# Side-chain changes in a minibinder for an archaeal sterol carrier protein

The target was an archaeal sterol carrier protein, possibly a single domain of it: MDKIEELVEKFNKRSSEDRKLYDDIKDLRRKIFINFKDNGKYYFYLENGKLAFVDPFDKPDIEIELEKDTFDKILNKELDALTAYITKKIIVRASLRDKLLISDLLK

The starting design was a helical minibinder of 81 residues: NKKEAKKIFSEGKKIFKKVFEKVKKGELTKKDKKEYKKEFEKLIKKLKDPEDKKKLEKYEDMVEELVEEVEEEEKEEEEKQ

Predicted complex (target, then binder):
Amino acid sequence: MDKIEELVEKFNKRSSEDRKLYDDIKDLRRKIFINFKDNGKYYFYLENGKLAFVDPFDKPDIEIELEKDTFDKILNKELDALTAYITKKIIVRASLRDKLLISDLLK
Amino acid sequence: NKKEAKKIFSEGKKIFKKVFEKVKKGELTKKDKKEYKKEFEKLIKKLKDPEDKKKLEKYEDMVEELVEEVEEEEKEEEEKQ
């Protein structure tokens, strides 16, 4: 299974099983764009605590840019997400609140 | 010496993570904002290579950006009251 598909499955499973997380995000609506500089572009919608792939859109609420290998290492726990952020291996364009949310989700 | 620089960069990352956690908890104080600058100053002085100093200064810049975002949100909340 590709790691981008694994992200969606893990997020949705965690959201369904973690009441505190679900309560924190259930009212959020977010257009999320992930640009793998060497692998392609993926578009998601977060609504009702569920993350889903969607067709492309123009104005993301959250934009994330990185190499695919960096993403895979983060999901495999081989690279800490905050370390990737401070060293510019991951670029995040989002509100402060959404940056904090992303940090929790990639933990 | 490469081993010492790697340890110092690791400490720099720990400073960022500490500040980030305080922001997440809503516990970042004015004292904290002054303290991280002193912590980076001490770490930068331990580095010998000017390029390493510049890299660590970039970590400090990332912390400053985070703190500025917090201050902007605090200011906006005050203006709405």

All structures and effects on binding described here came from computation and have not been tested experimentally.

## The site

The target presented a largely helical surface, with hydrophobic L82, Y85, I86, L96 and L100 bordered by charged D80, K88, K99, D104 and K107.

From the binder's helix 1, K13 rested on target T83, F16 on Y85 and I86, F20 on L82, L100 and S103, and V23 on L96 and L100. Binder K17 and K24 formed salt bridges with target D80 and D104, respectively. From helix 3, Y59 and M62 lay around target I86, E69 paired with K99, and E73 leaned on L96.

## Around L96 and along helix 1

Once V23W and E69D were introduced, the predicted interaction with the target weakened sharply. Binder V23 had fitted against target L96 and L100, and E69 had reached K99, but the variant could not be placed reliably on the target. Tryptophan may have been too bulky, or aspartate too short for the salt bridge. Neither change was tested alone, and the starting design was kept.

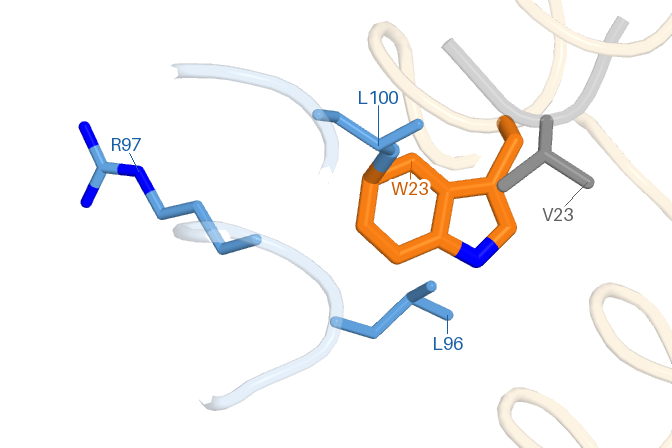
V23W near target L96, R97 and L100, with the old side chain in gray, the new one in orange and target residues in blue. Each close-up shows one of several predicted models, with close polar atoms joined by dashes; the discussion ignores those that don't recur across predictions.

The next variant modeled F9L, which appeared to enhance binding. Neither phenylalanine nor leucine at this helix 1 position held a steady contact with the target, and binder K13 lost its packing against target T83. The contacts therefore did not explain the gain, although a smaller side chain might have let the binder's helices settle differently. F9L was carried forward.

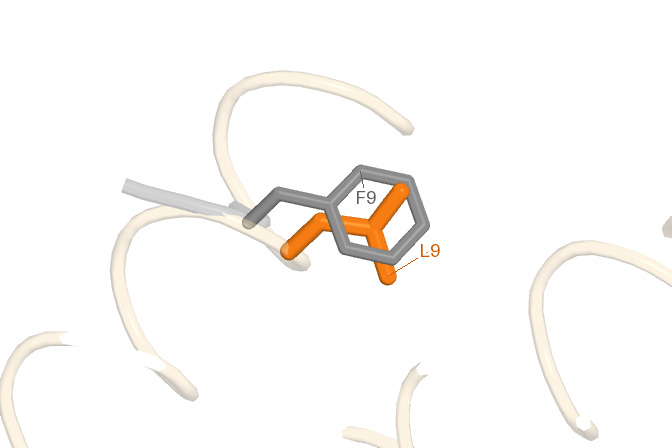
F9L, with no target residue close enough to be drawn.

For V23G with E73Y, the prediction was a major setback. Both original binder residues had touched target L96, and the variant had no dependable binding position. Glycine removes a hydrophobic side chain and tends to destabilize helices, while tyrosine adds a large ring beside the same patch. Either could have been responsible, and both were discarded.

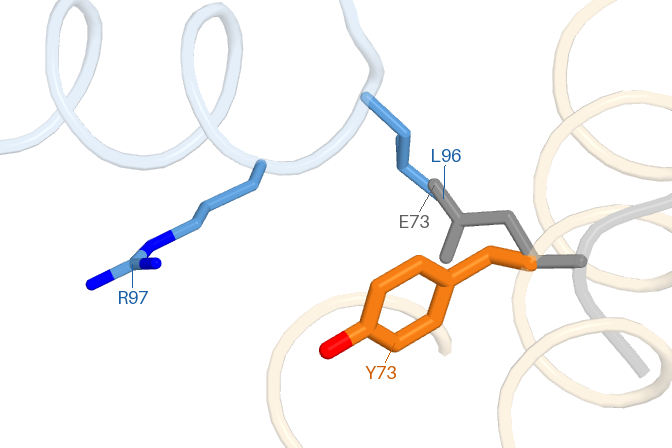
E73Y near target L96 and R97, with the variant laid onto the earlier design's pose.

## The face from L82 to L100

Swapped into the best design so far, K13I boosted predicted binding. The binder's lysine had by then only grazed target T83, I86 and T87. Isoleucine settled against T83 and I86, and binder F16 gained a contact with target L82. A branched, nonpolar side chain probably suited this surface better than a flexible, charged one. The change was retained.

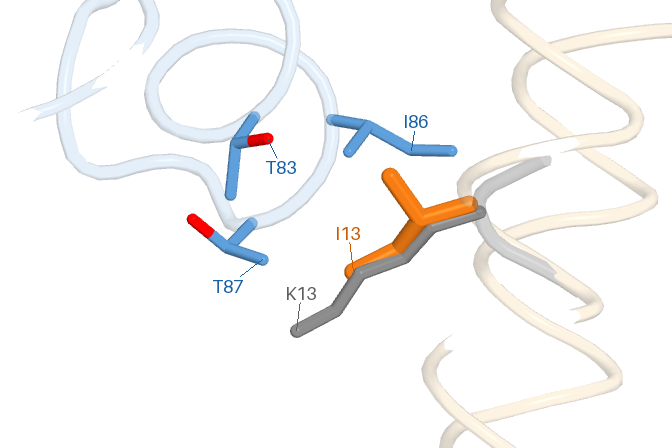
K13I beside target T83, I86 and T87.

In modeled binding, K58S with E73V made the binder superior to the best design so far. On helix 3, K58 had made no steady target contact, whereas serine brushed target K88. Valine at binder position 73 touched target L96 more lightly than glutamate had, and binder M62 lost its contact with K88.

The gain was thus not evident from the packing. Removing a positive charge near K88 or a negative one beside nonpolar L96 might have helped, but neither change was isolated. Both were carried forward.

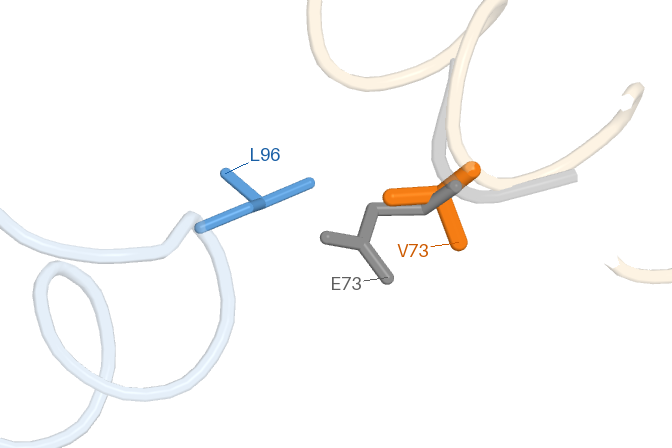
E73V beside target L96.

Against the target, the F20Q variant was predicted to perform far worse than the best design so far. The binder's phenylalanine had spanned target L82, L100 and S103, and with glutamine no convincing arrangement of the complex emerged. A polar amide presumably could not replace a broad hydrophobic ring between two leucines. Because this was the only change, it gave direct evidence of F20's importance in the model, and F20 stayed.

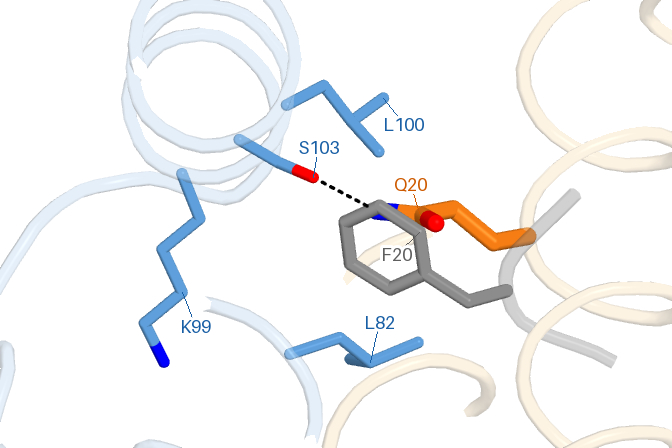
F20Q among target L82, K99, L100 and S103.

With M62K introduced, the computed interaction remained about the same. The binder's methionine had lain against target Y85 and I86, and lysine kept both contacts while adding K88. Its long hydrocarbon stem could probably stand in for methionine, though the extra contact, with another lysine, brought no evident benefit. M62 was kept.

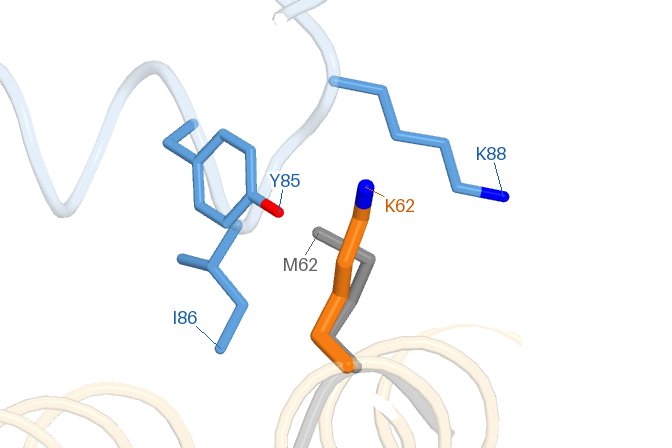
M62K beside target Y85, I86 and K88.

## Helix 3 and the I86 contact

Modeling P50K appeared to leave binding unaffected. This position lay early in the binder's helix 3, where neither residue touched the target steadily. Proline is often tolerated near the start of a helix, so replacing it may have offered little. The change was not adopted.

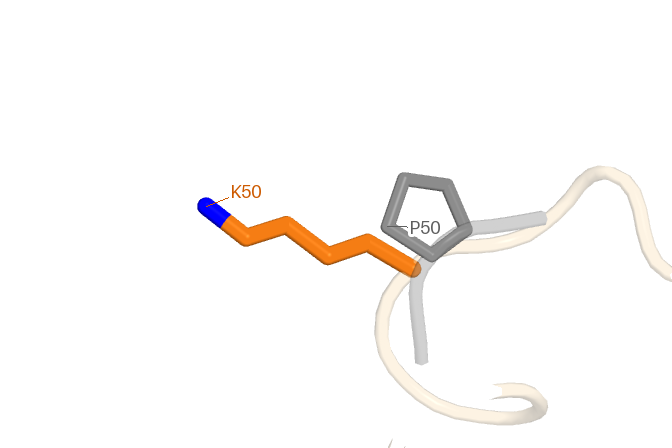
P50K, with no target residue near enough to show.

V70A was a neutral change in the prediction. Valine and alanine at this helix 3 position both only skimmed target L96, suggesting that valine's extra bulk contributed little to the interface. V70 remained.

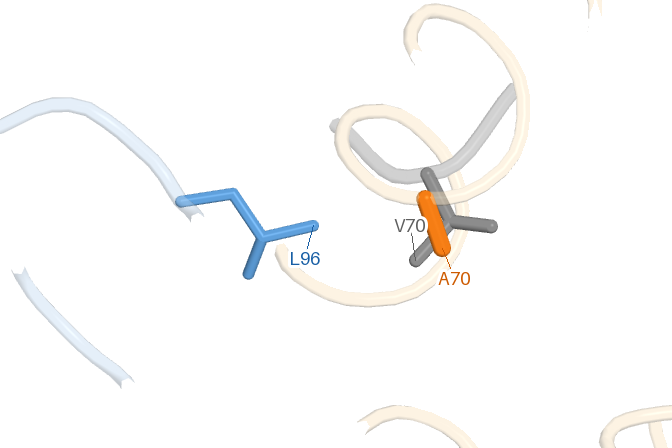
V70A beside target L96.

Placed in the best design so far, E51D did not appreciably alter predicted binding. It shortened a helix 3 side chain while preserving its negative charge, and neither version had a lasting target contact. E51 was retained.

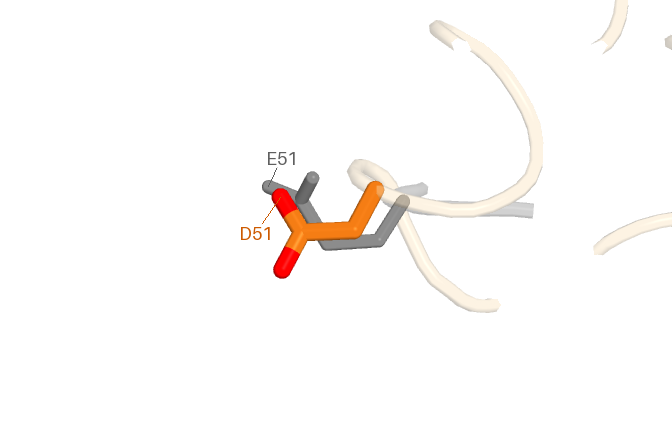
E51D, with no target residue within drawing range.

In expected binding, I13S left the binder inferior to the best design so far. Serine still contacted target I86, as isoleucine had, and binder M62 regained its contact with target K88. No lost partner accounted for the decline, but small, polar serine probably covered less of I86. That reading also fitted isoleucine's earlier advantage over lysine, and I13 stayed.

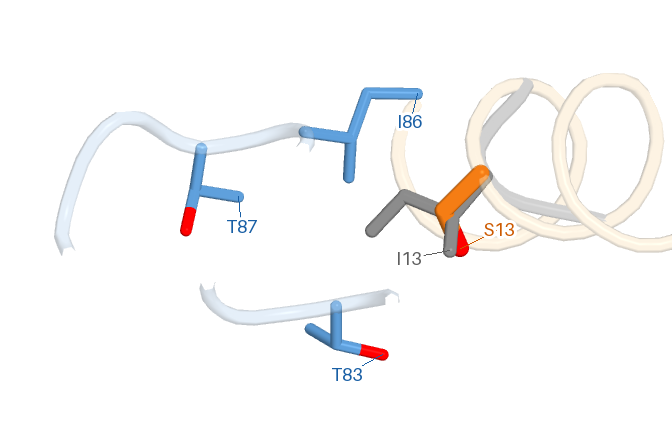
I13S beside target T83, I86 and T87.

## The D104 edge and the periphery

The K24Y variant was predicted to perform on par with the best design so far. The binder's lysine had formed a salt bridge with target D104 while lying near the like charge of K107. Tyrosine hydrogen-bonded to D104, rested against L100 and removed that charge clash. These gains may have balanced the lost salt bridge, and K24 was kept.

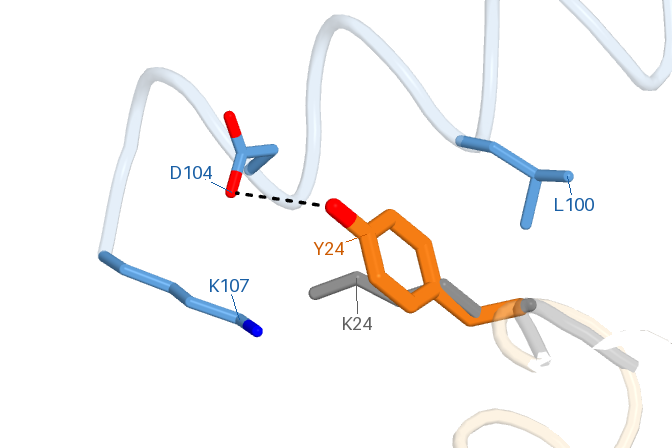
K24Y near target L100, D104 and K107.

When K14E and M62K were introduced together, the modeled interaction was essentially unchanged. Binder position 14, on helix 1, had no steady target contact with either charge. K62 again met target Y85, I86 and K88, and the result matched that of M62K alone, suggesting that the charge reversal mattered little. Neither change was kept.

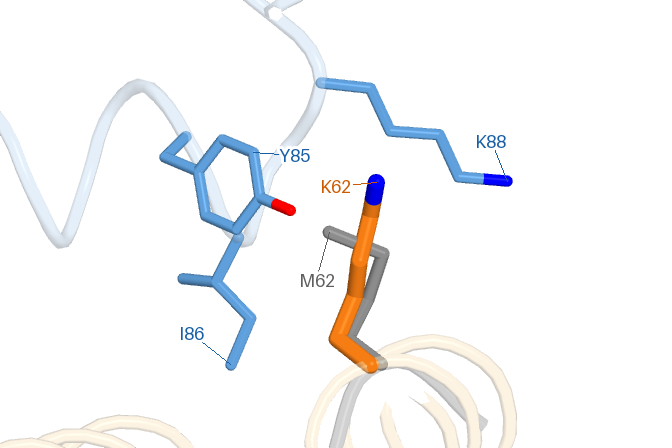
M62K, from the variant also carrying K14E, beside target Y85, I86 and K88.

K80N, once modeled, appeared to make little difference to binding. At this end of the binder's helix 3, neither lysine nor asparagine engaged the target consistently, so the lost charge probably had no partner to affect. The lysine remained.

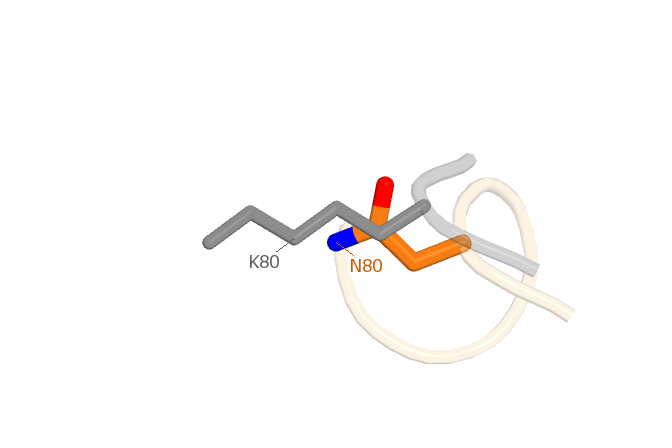
K80N, with no target residue close enough to appear.

The computed result for K24R was neutral. The binder's arginine preserved the salt bridge to target D104 and added packing against L100, but remained close to positive K107. Together with the tyrosine result, this suggested that the position accepted different long side chains able to bond with D104. K24 again stayed.

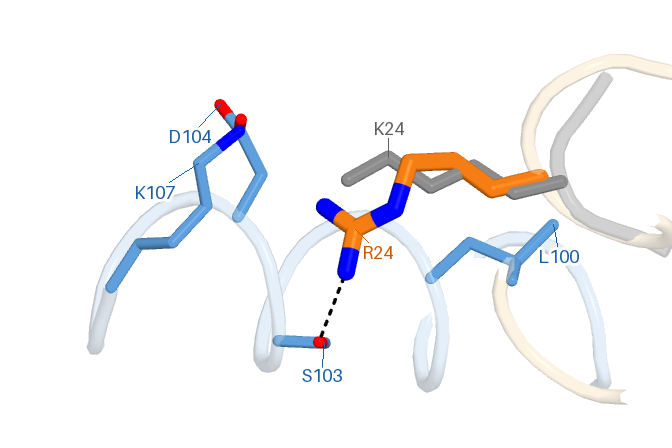
K24R near target L100, S103, D104 and K107.

Added to the best design so far, L56M with V70A left predicted binding about where it was. Binder position 56, on helix 3, had no steady target contact before or after, and A70 brushed target L96 as valine had. Binder M62 picked up target K88 without apparent benefit. The outcome agreed with V70A alone, and neither change was adopted.

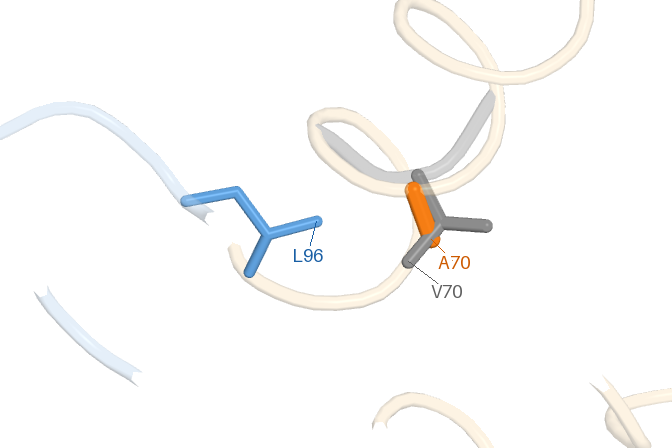
V70A, from the variant also carrying L56M, beside target L96.

## The assembled interface

The best design overall carried F9L, K13I, K58S and E73V: NKKEAKKILSEGIKIFKKVFEKVKKGELTKKDKKEYKKEFEKLIKKLKDPEDKKKLESYEDMVEELVEEVEEVEKEEEEKQ

It was predicted to bind far better than the starting design, and its interface was modeled with confidence.

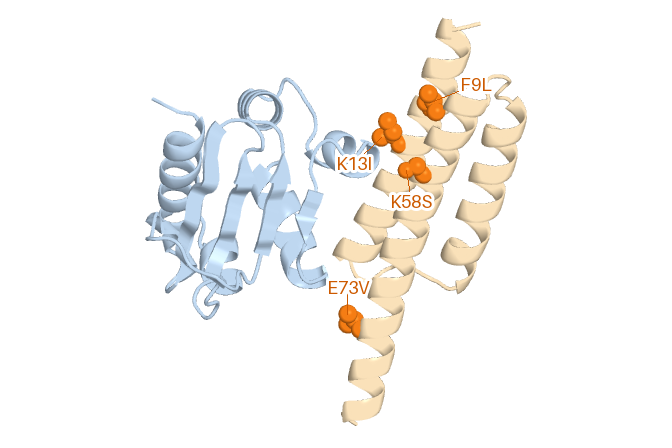
The final complex, with the target in pale blue, the binder in pale orange and side chains that differ from the start as orange spheres.

## What the target wants from a binder

The predictions favored hydrophobic coverage of the target's central surface. The clearest cases were binder F20 over target L82, L100 and S103, and binder I13 against target I86. Binder F16, Y59 and M62 also surrounded I86, although the two aromatics were never varied and position 62 accepted lysine. Binder V23 covered target L96 and appeared worth preserving, with the caveat that both unfavorable replacements came with a second change.

Around that center, the modeled interface paired binder K17 with target D80, K24 with D104, and E69 with K99. K17, which also hydrogen-bonded to target T83, was never varied, and E69 was never changed alone. Position 24 served about equally with lysine, arginine or tyrosine. The predictions also favored L9 and the S58/V73 pair, for reasons the contacts left unclear.

The changes to avoid, on these predictions, were glutamine at binder position 20, serine or lysine at 13, and the combinations V23W/E69D and V23G/E73Y. The substitutions tried at binder positions 14, 50, 51, 56, 70 and 80 offered no clear predicted gain.